Interviewer: The target is a LisH domain-containing protein from Tritrichomonadida, with this sequence: MEFLTGFIQSTQQSVVDGAQELAEEKNIKQKIFNEAQEYAQLIANHIKNPDSKPPPEFPPLPLDTDNDLIEYYFVLDFLESIGLKFSPTIFRYETQRTNEFVDRAFIRDSLNLRSYDKTPLLVQLIEEIRKSQEK

The starting antibody Fv, numbered sequentially along its heavy chain (HC) and light chain (LC), is: VH: EVQLLESGGGLVQPGGSLRLSCAASGFTSNDKVLAWVRQAPGKGLEWVSLLRVDFDQIYYADSVKGRFTISRDNSKNTLFLQMNRLRVEDTAVYFCVRRSYIHGRSNFLWGRGTLVTVSS VL: DIQMTQSPSTLSASVGDRVTMTCRASQTINNELAWYQQKPGKAPKLLIYQASRLHSGIPSRFSGSGSGTEFTLTISSLQPDDVATYYCQQDIRGYTFGLGTKVEIK

Structure prediction before any mutation:
């Protein structure tokens, strides 16, 4: 009797300890998730209605050179091309460029890539690199 | 302010030739496209030729292909349009156009134009 | 080649009116469209590039919209200084222009 009782109590305490650790980890994850969701909601609301509560400001991304802009446009084009719902909007907002969209003419004139179709810029760049490697 | 100045226009008979020049203060690495655009009296704008500077790619409108030649004098920042076998329908004001990107933003700079009249 | 169709060819409006004109491309040009204003005896002046981006120094009453094949230039409140001919231009393959929309004051 005492051996079984002690075994059962020890096992029950181990389960309680594991459940407490998991609950604490889950509370932290839920808090982080809730904060991220609230922040995304503020961004989306402000973009749709500029009179609404603004989200916290981010430091502006310095885009001082042509190469900086090229990098920005490639990333933005990629995020849009794979169909992400929120990432392009959040990316614009975190970089303080909420009205920005990919300038394909600038890319065409800078890198000799195509502006006349919607082929993603990274796909075009990979095609050119592979073409130069083959011949 | 940067200005483009066209010259070389005038009166010429059909079949004749003219060479247009466009002087610009300081072509820079920001200058990506150099072009000629024309406007016949009382008509709209018509693209003639362009040069994509960084890639030495040249394009002509079908109406002038084989008769007109765009070129550039690298040492003097001057754009040229050699016009041969001129026709009455080539009568127009010819504009020099420069496309640049200033702080990453597109800018189209236009000259004042030079008149070419092709008449018997 | 890409053809640009503008309408209307002529537009009359009163000072203060909202004015809208359209440009249609014969094939998709994404957003690679510019709008120009031209007054008699003057060179064209860039208003809008990339379909909707206002050029530096252009009054905010001018705006552009559209993508693909259909584009619109809007003047939110027509001013006497806005009397001009307006051209759209695609810049993907060459620089094809529309025939223009002439804007007049009634």
């Amino acid at each position: 009797m005492e051996f079984l009782t002690g075994f059962i109590q020890s096992t029950q305490q181990s389960v309680v300890d594991g459940a407490q650790e998991l609950a604490e980890e889950k509370n932290i994850k839920q808090k982080i998730f809730n904060e991220a969701q609230e922040y995304a909601q503020l961004i989306a609301n402000h973009i749709k209605n500029p009179d609404s509560k603004p989200p916290p400001e981010f430091p502006p991304l310095p885009l001082d050179t042509d190469n900086d802009l090229i990098e920005y446009y490639f990333v933005l084009d990629f995020l849009e091309s794979i169909g992400l719902k929120f990432s392009p909007t959040i990316f614009r907002y975190e970089t303080q460029r909420t009205n920005e969209f990919v300038d394909r003419a600038f890319i065409r004139d800078s890198l000799n890539l195509r502006s006349y179709d919607k082929t993603p810029l990274l796909v075009q760049l990979i095609e050119e690199i592979r073409k130069s490697q083959e011949k | 302010e940067v200005q483009l100045l066209e010259s070389g226009g005038g009166l010429v008979q059909p079949g004749g030739s003219l060479r247009l020049s466009c002087a610009a203060s300081g072509f820079t690495s920001n200058d990506k496209v150099l072009a000629w655009v024309r406007q016949a009296p009382g008509k709209g704008l018509e693209w003639v030729s362009l040069l994509r500077v960084d890639f030495d790619q040249i394009y002509y409108a079908d109406s002038v292909k084989g008769r007109f030649t765009i070129s550039r004098d690298n040492s003097k920042n001057t754009l040229f349009l050699q016009m041969n076998r001129l026709r009455v329908e080539d009568t127009a004001v010819y504009f020099c156009v420069r496309r640049s990107y200033i702080h990453g933003r597109s800018n189209f700079l236009w000259g004042r134009g030079t008149l070419v009249t092709v008449s018997s | 080649d890409i053809q640009m169709t503008q309408s209307p060819s002529t537009l009359s409006a009163s000072v203060g009116d909202r004015v809208t004109m359209t440009c249609r491309a014969s094939q998709t040009i994404n957003n690679e469209l510019a709008w120009y204003q031209q007054k008699p005896g003057k060179a064209p002046k860039l208003l809008i590039y990339q379909a909707s981006r206002l050029h530096s120094g252009i009054p905010s009453r001018f705006s552009g919209s559209g993508s693909g094949t259909e584009f619109t230039l809007t003047i939110s409140s027509l001013q006497p200084d806005d009397v001009a001919t307006y051209y759209c231009q695609q810049d993907i393959r060459g620089y094809t222009f529309g025939l223009g929309t002439k804007v007049e004051i009634k």

Designer: All structures and binding outcomes here are computed predictions, and none comes from an experiment.

Interviewer: The first trial combines HC N30S, HC D54K and LC R93H. What happens?

Designer: It ranks worse, so the starting design stays. LC R93 rests against target Y116, which the histidine only grazes. HC K54 makes marginal contact with target D109 and S110, and HC position 30 has no steady contact in either form. Hydrogen bonds from HC R52 and LC Q50 to the target backbone also disappear, but no single edit can be blamed.

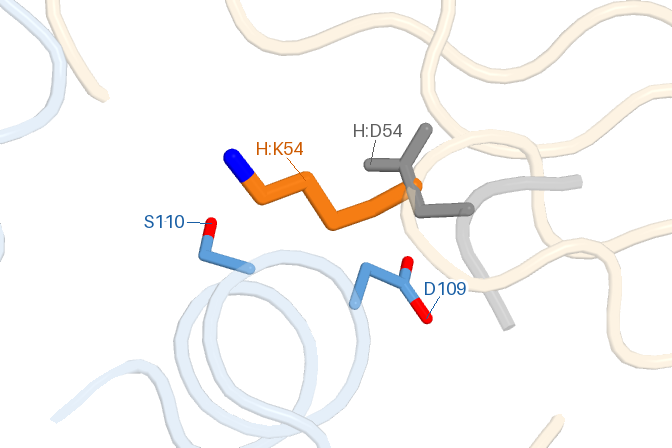
HC D54K is shown near target D109 and S110, with the old side chain gray, the new one orange and target residues blue. Dashes in these pictures mark polar contacts in a single prediction; some don't hold up in repeat predictions, and the text doesn't count them.

Interviewer: What about HC I102P?

Designer: Computed binding goes up, making this the best design so far. Neither residue has a steady contact with the target, but neighbouring HC Y101 gains packing against target A105, while LC R53 loses its salt bridge to target E100. Proline restricts the backbone, so it may help by shaping the CDR-H3 loop.

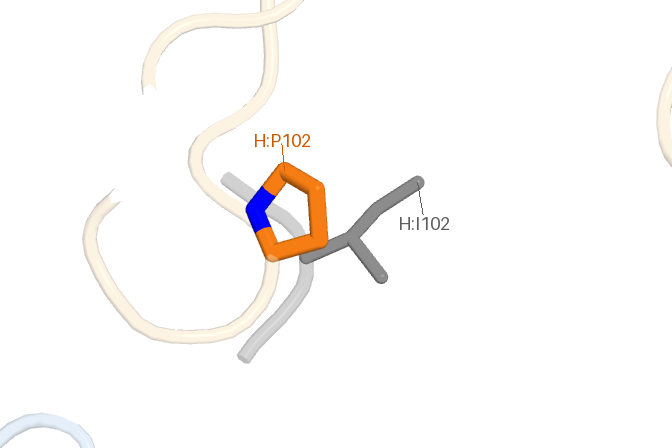
HC I102P is shown with no target residue close enough to draw.

Interviewer: With that proline carried forward, how does HC Y101I fare?

Designer: It ranks far worse. The tyrosine lies against A105, F106 and D109 on a target helix, hydrogen bonding to D109 and the A105 backbone. With isoleucine, the antibody has no reliable placement. A short, branched side chain probably cannot replace the broad ring and its hydroxyl.

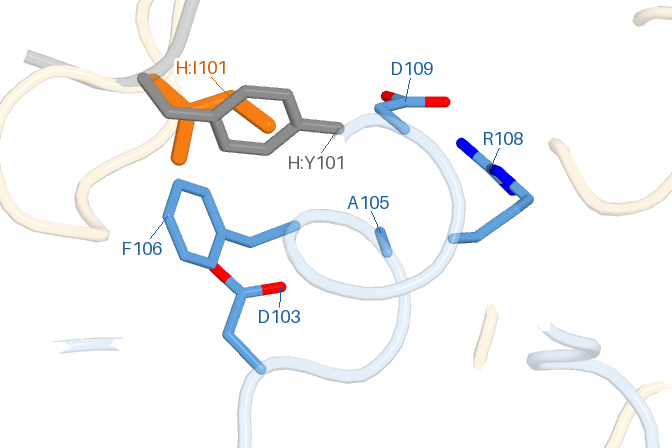
HC Y101I is shown beside target A105, F106 and D109.

Interviewer: And proline there, HC Y101P?

Designer: That is predicted to bind much more weakly. Proline still meets target F106 but loses the tyrosine's hydrogen bonds and its packing against target A105 and D109. HC R99 takes over the salt bridge to target D109 from HC R52, which apparently does not compensate.

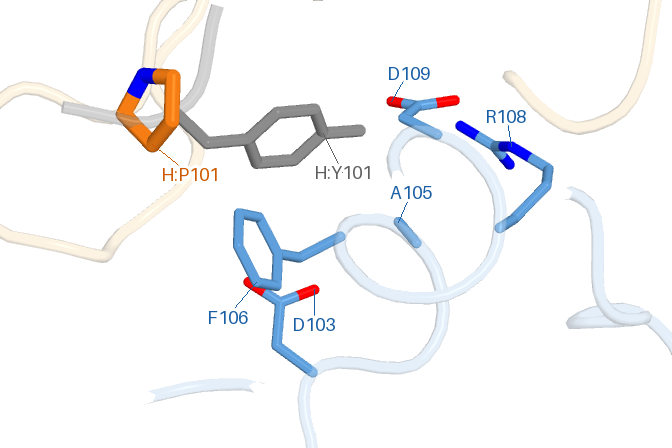
HC Y101P is shown with target A105, F106 and D109.

Interviewer: What does LC I92H do?

Designer: Computed binding drops sharply. Both side chains sit against target Y116, so that contact alone does not explain it. Elsewhere, HC R52 loses its salt bridge to target D109, and LC E32 trades its hydrogen bond to the target A105 backbone for bonds to target R108 and S115. The polar ring may shift how the antibody sits.

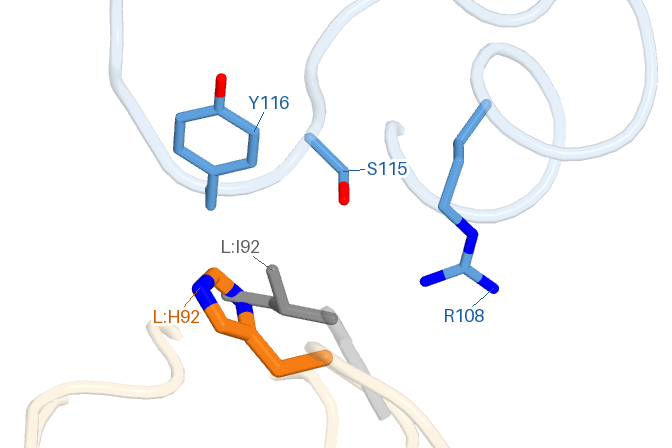
LC I92H is shown near target R108, S115 and Y116.

Interviewer: How does HC Y101D compare with the best design so far?

Designer: It ranks far worse, and the predicted arrangement becomes uncertain. Aspartate lacks the ring that covers target A105 and F106, and it would bring a negative charge close to target D109. Both could contribute.

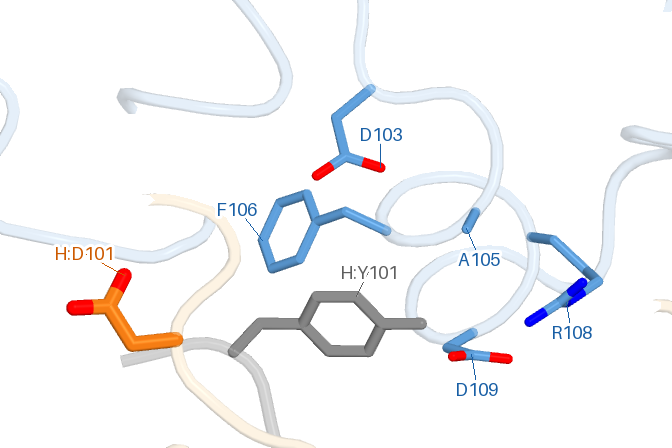
HC Y101D is shown alongside target A105, F106 and D109.

Interviewer: What comes of HC F55Y, HC Q57N and LC I92L together?

Designer: They are predicted to diminish binding greatly. HC F55 spreads across target D109, S110, L111 and N112, whereas tyrosine keeps only N112, perhaps because its hydroxyl is hard to accommodate. HC position 57 only brushes target N112 either way. LC L92 keeps target Y116 and adds contacts with target R108 and S115, but HC R52 loses its hydrogen bond to the R108 backbone. Conservative edits can be costly as a set, though their shares are unknown.

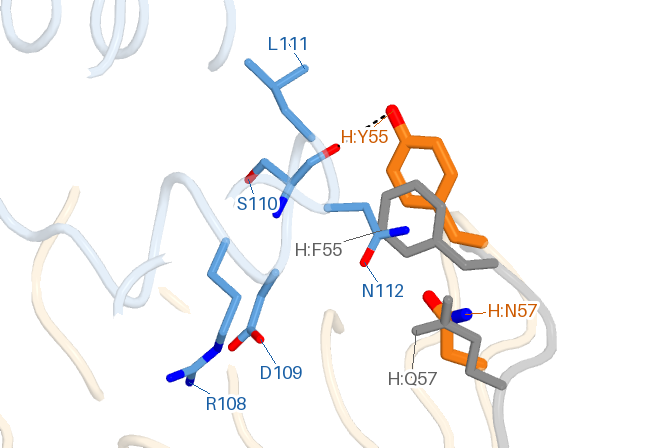
HC F55Y and HC Q57N are shown with target residues R108 through N112.

Interviewer: And the combination of HC V33T, HC R52K and LC D91G?

Designer: Computed binding goes down. HC R52 forms a salt bridge with target D109 and hydrogen bonds to target N112 and the R108 backbone. Lysine loses these while staying near the positive R108, which suggests that arginine's branched, hydrogen-donating tip matters beyond its charge. LC G91 keeps a backbone hydrogen bond to target R108 but loses the salt bridge, and HC position 33 remains peripheral. The effects cannot be separated here.

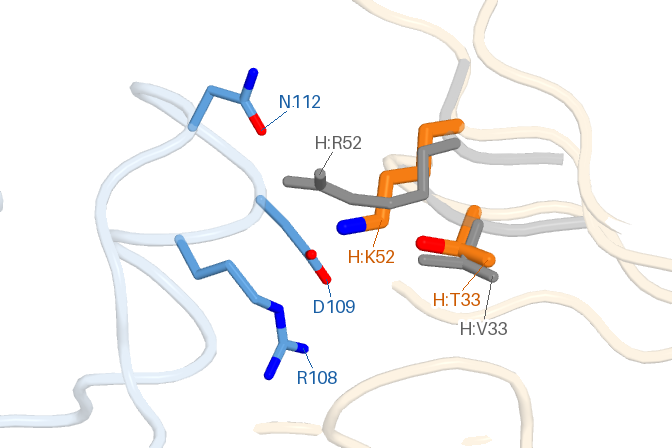
HC R52K and HC V33T are shown near target R108, D109 and N112.

Interviewer: The next trial has HC F55L, HC R99I and LC E32K. How does it rank?

Designer: Far worse, with no dependable pose from which to read new contacts. The edits remove the HC F55 ring from target residues 109 to 112, remove a positive charge near target R108, and reverse the charge of LC E32, which hydrogen bonds to the target A105 backbone. Any of these could matter.

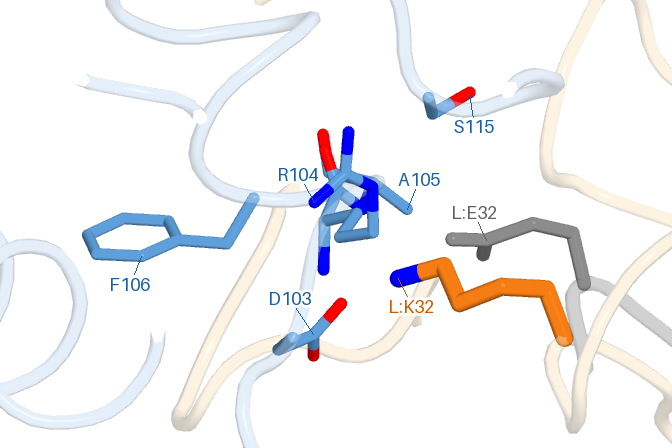
LC E32K is laid onto the earlier design's pose, near target D103, A105 and S115.

Interviewer: What about HC R99E alone?

Designer: It is predicted to bind far more weakly. HC R99 sits near target R108, so swapping a like charge for an opposite one looks attractive, yet the complex no longer settles into a credible arrangement. The contacts do not explain this. Nearby target D109 might repel glutamate, or the arginine might support its own loop.

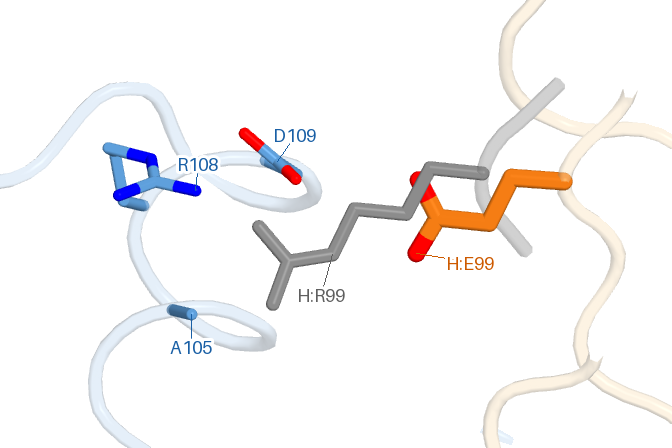
HC R99E is overlaid on the earlier design's pose, with target A105, R108 and D109.

Interviewer: How does LC E32M turn out?

Designer: Computed binding falls steeply, and the antibody's position becomes unclear. Although the glutamate lies near acidic target D103, it accepts a hydrogen bond from the target A105 backbone and rests against target A105 and S115. Methionine would remove the like-charge pairing, but is probably a poor substitute for that polar grip.

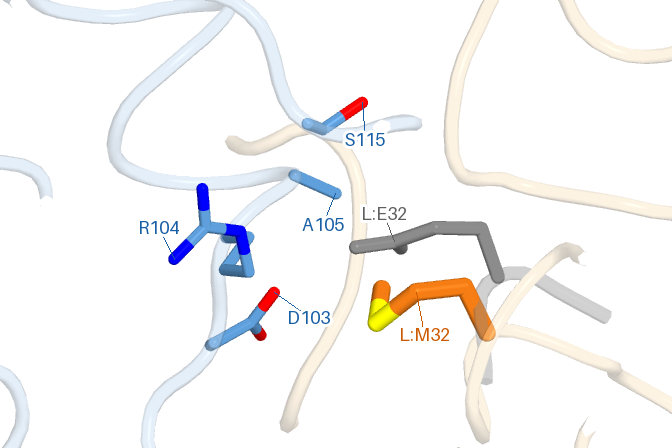
LC E32M is placed on the earlier design's pose, beside target D103, A105 and S115.

Interviewer: And HC K32A?

Designer: That ranks far worse. The lysine lies against target D109, and the alanine variant yields no trustworthy pose. With target D66 also nearby, a long, positive side chain plausibly suits this acidic patch, while alanine offers neither reach nor charge.

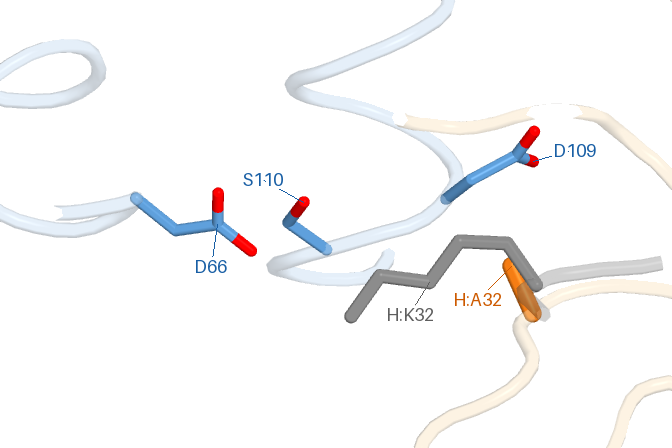
HC K32A is laid onto the earlier design's pose, with target D66, D109 and S110.

Interviewer: What happens with LC D91Q?

Designer: Computed binding is about unchanged, and the edit is not kept. Glutamine preserves the backbone hydrogen bond to target R108 but gives up the salt bridge. LC E32 forms a salt bridge with that arginine instead, which may be why the charge at LC position 91 is dispensable.

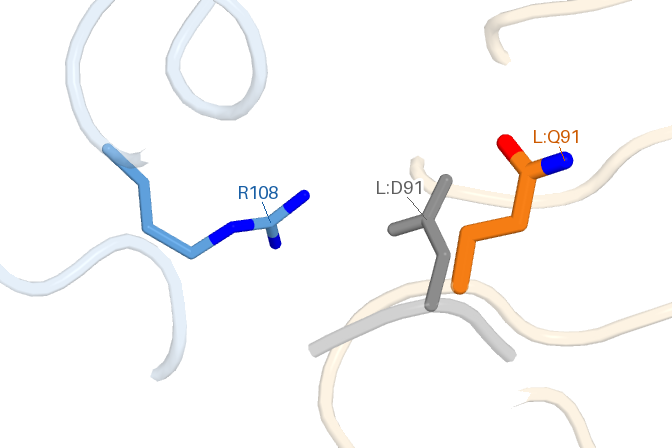
LC D91Q is shown next to target R108.

Interviewer: What is the result of LC Q50Y?

Designer: It is predicted to boost binding, and joins HC I102P in the best design so far. Like glutamine, tyrosine contacts target F101 and D103 and hydrogen bonds to the target V102 backbone. The partners are the same, so they leave the gain unexplained, although a ring may fit more snugly against target F101.

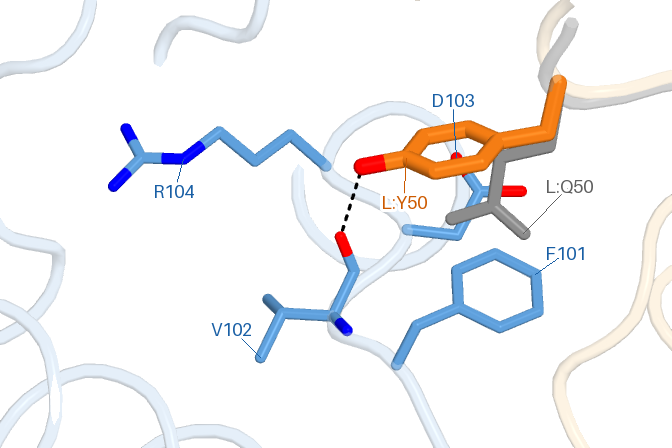
LC Q50Y is shown with target F101, V102 and D103.

Interviewer: From there, what do HC R99L, HC Y101I and LC Y50M do?

Designer: The design ranks far worse and cannot be placed with confidence. It gives up the rings facing target F106 and F101, along with the arginine near target R108. HC Y101I is very costly alone and could account for the result, so this says little about the other edits.

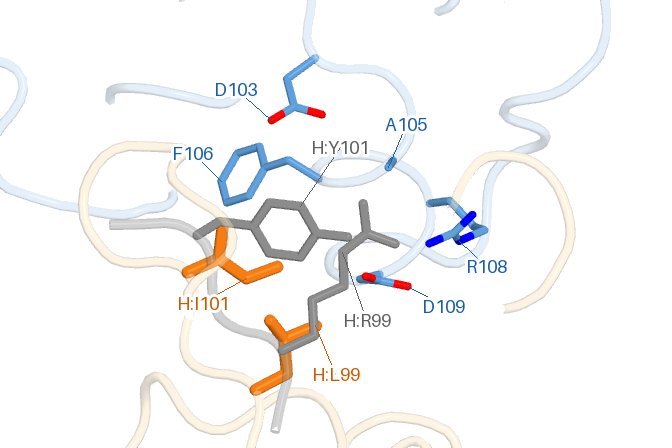
HC Y101I and HC R99L are shown near target A105, F106, R108 and D109.

Interviewer: How about LC N30M, LC Y50H and LC D91Y?

Designer: This design is predicted to bind more tightly and becomes the best design so far. LC M30 exchanges hydrogen bonds to the target S115 and Y116 backbone for packing along target Y116, D117 and K118. LC H50 keeps only target F101. LC Y91 loses the salt bridge to target R108, retains the backbone hydrogen bond and adds packing against target A105.

Elsewhere, HC K32 and HC Y101 gain contacts with target F106, while HC R52 loses its salt bridge to target D109. Added packing may outweigh the lost polar contacts, but the credit belongs to the whole set.

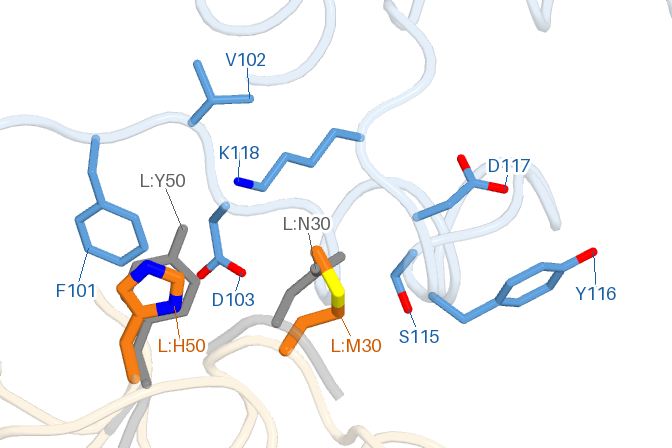
LC N30M and LC Y50H are shown with target F101 through D103 and S115 through K118.

Interviewer: On this background, what does HC Y101I do?

Designer: Computed binding goes down a long way. Here the tyrosine rests against target F106 and hydrogen bonds to its backbone. Isoleucine keeps the packing without the bond, and LC Y91 loses contact with target A105. As with proline, merely touching target F106 seems insufficient.

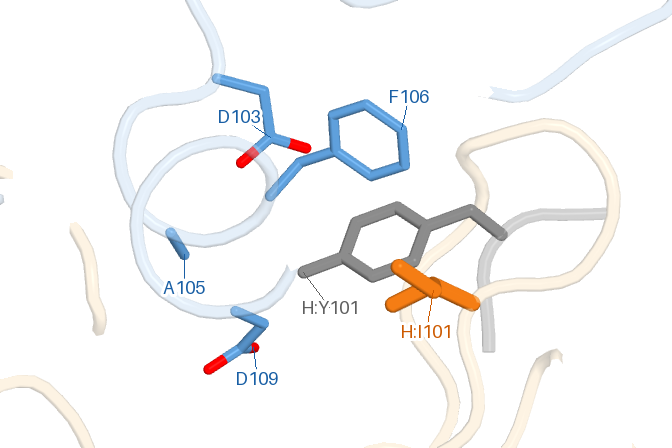
HC Y101I is shown beside target D103, A105, F106 and D109.

Interviewer: Which design is best overall?

Designer: The one carrying HC I102P, LC N30M, LC Q50H and LC D91Y relative to the start. It ranks far better than the starting design, and its interface is predicted with confidence. Its sequence is: VH: EVQLLESGGGLVQPGGSLRLSCAASGFTSNDKVLAWVRQAPGKGLEWVSLLRVDFDQIYYADSVKGRFTISRDNSKNTLFLQMNRLRVEDTAVYFCVRRSYPHGRSNFLWGRGTLVTVSS VL: DIQMTQSPSTLSASVGDRVTMTCRASQTIMNELAWYQQKPGKAPKLLIYHASRLHSGIPSRFSGSGSGTEFTLTISSLQPDDVATYYCQQYIRGYTFGLGTKVEIK

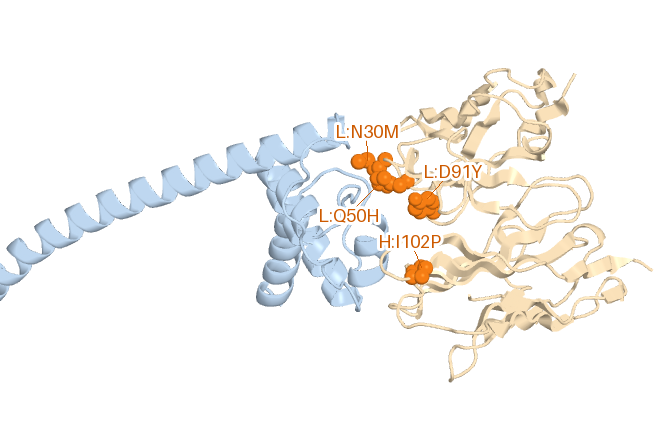
The whole final complex is shown with the target pale blue, the binder pale orange and side chains that differ from the start as orange spheres.

Interviewer: What does this target want from a binder?

Designer: Around the target stretch from A105 to N112, the predictions favor tyrosine at HC 101, for packing and hydrogen bonding at target F106, and a long, positive lysine at HC 32, which in the final design reaches target D66, D109 and S110. They favor glutamate at LC 32 for target R108 and S115, and proline at HC 102, probably for loop shape. Arginine at HC 52 and phenylalanine at HC 55 also look worth keeping, though that evidence comes from combined edits.

On the flanking target loops, they favor a ring at LC 50 against target F101 and isoleucine at LC 92 against target Y116. Methionine at LC 30 and tyrosine at LC 91 add packing as part of a favorable set, and LC 91 holds target R108 through its backbone without needing a charge.

The predictions argue against small or non-aromatic replacements for HC Y101, trimming HC K32 to alanine, methionine at LC 32 and histidine at LC 92. They also argue against glutamate at HC 99: a nearby like charge on the target is not enough reason to reverse a residue's charge.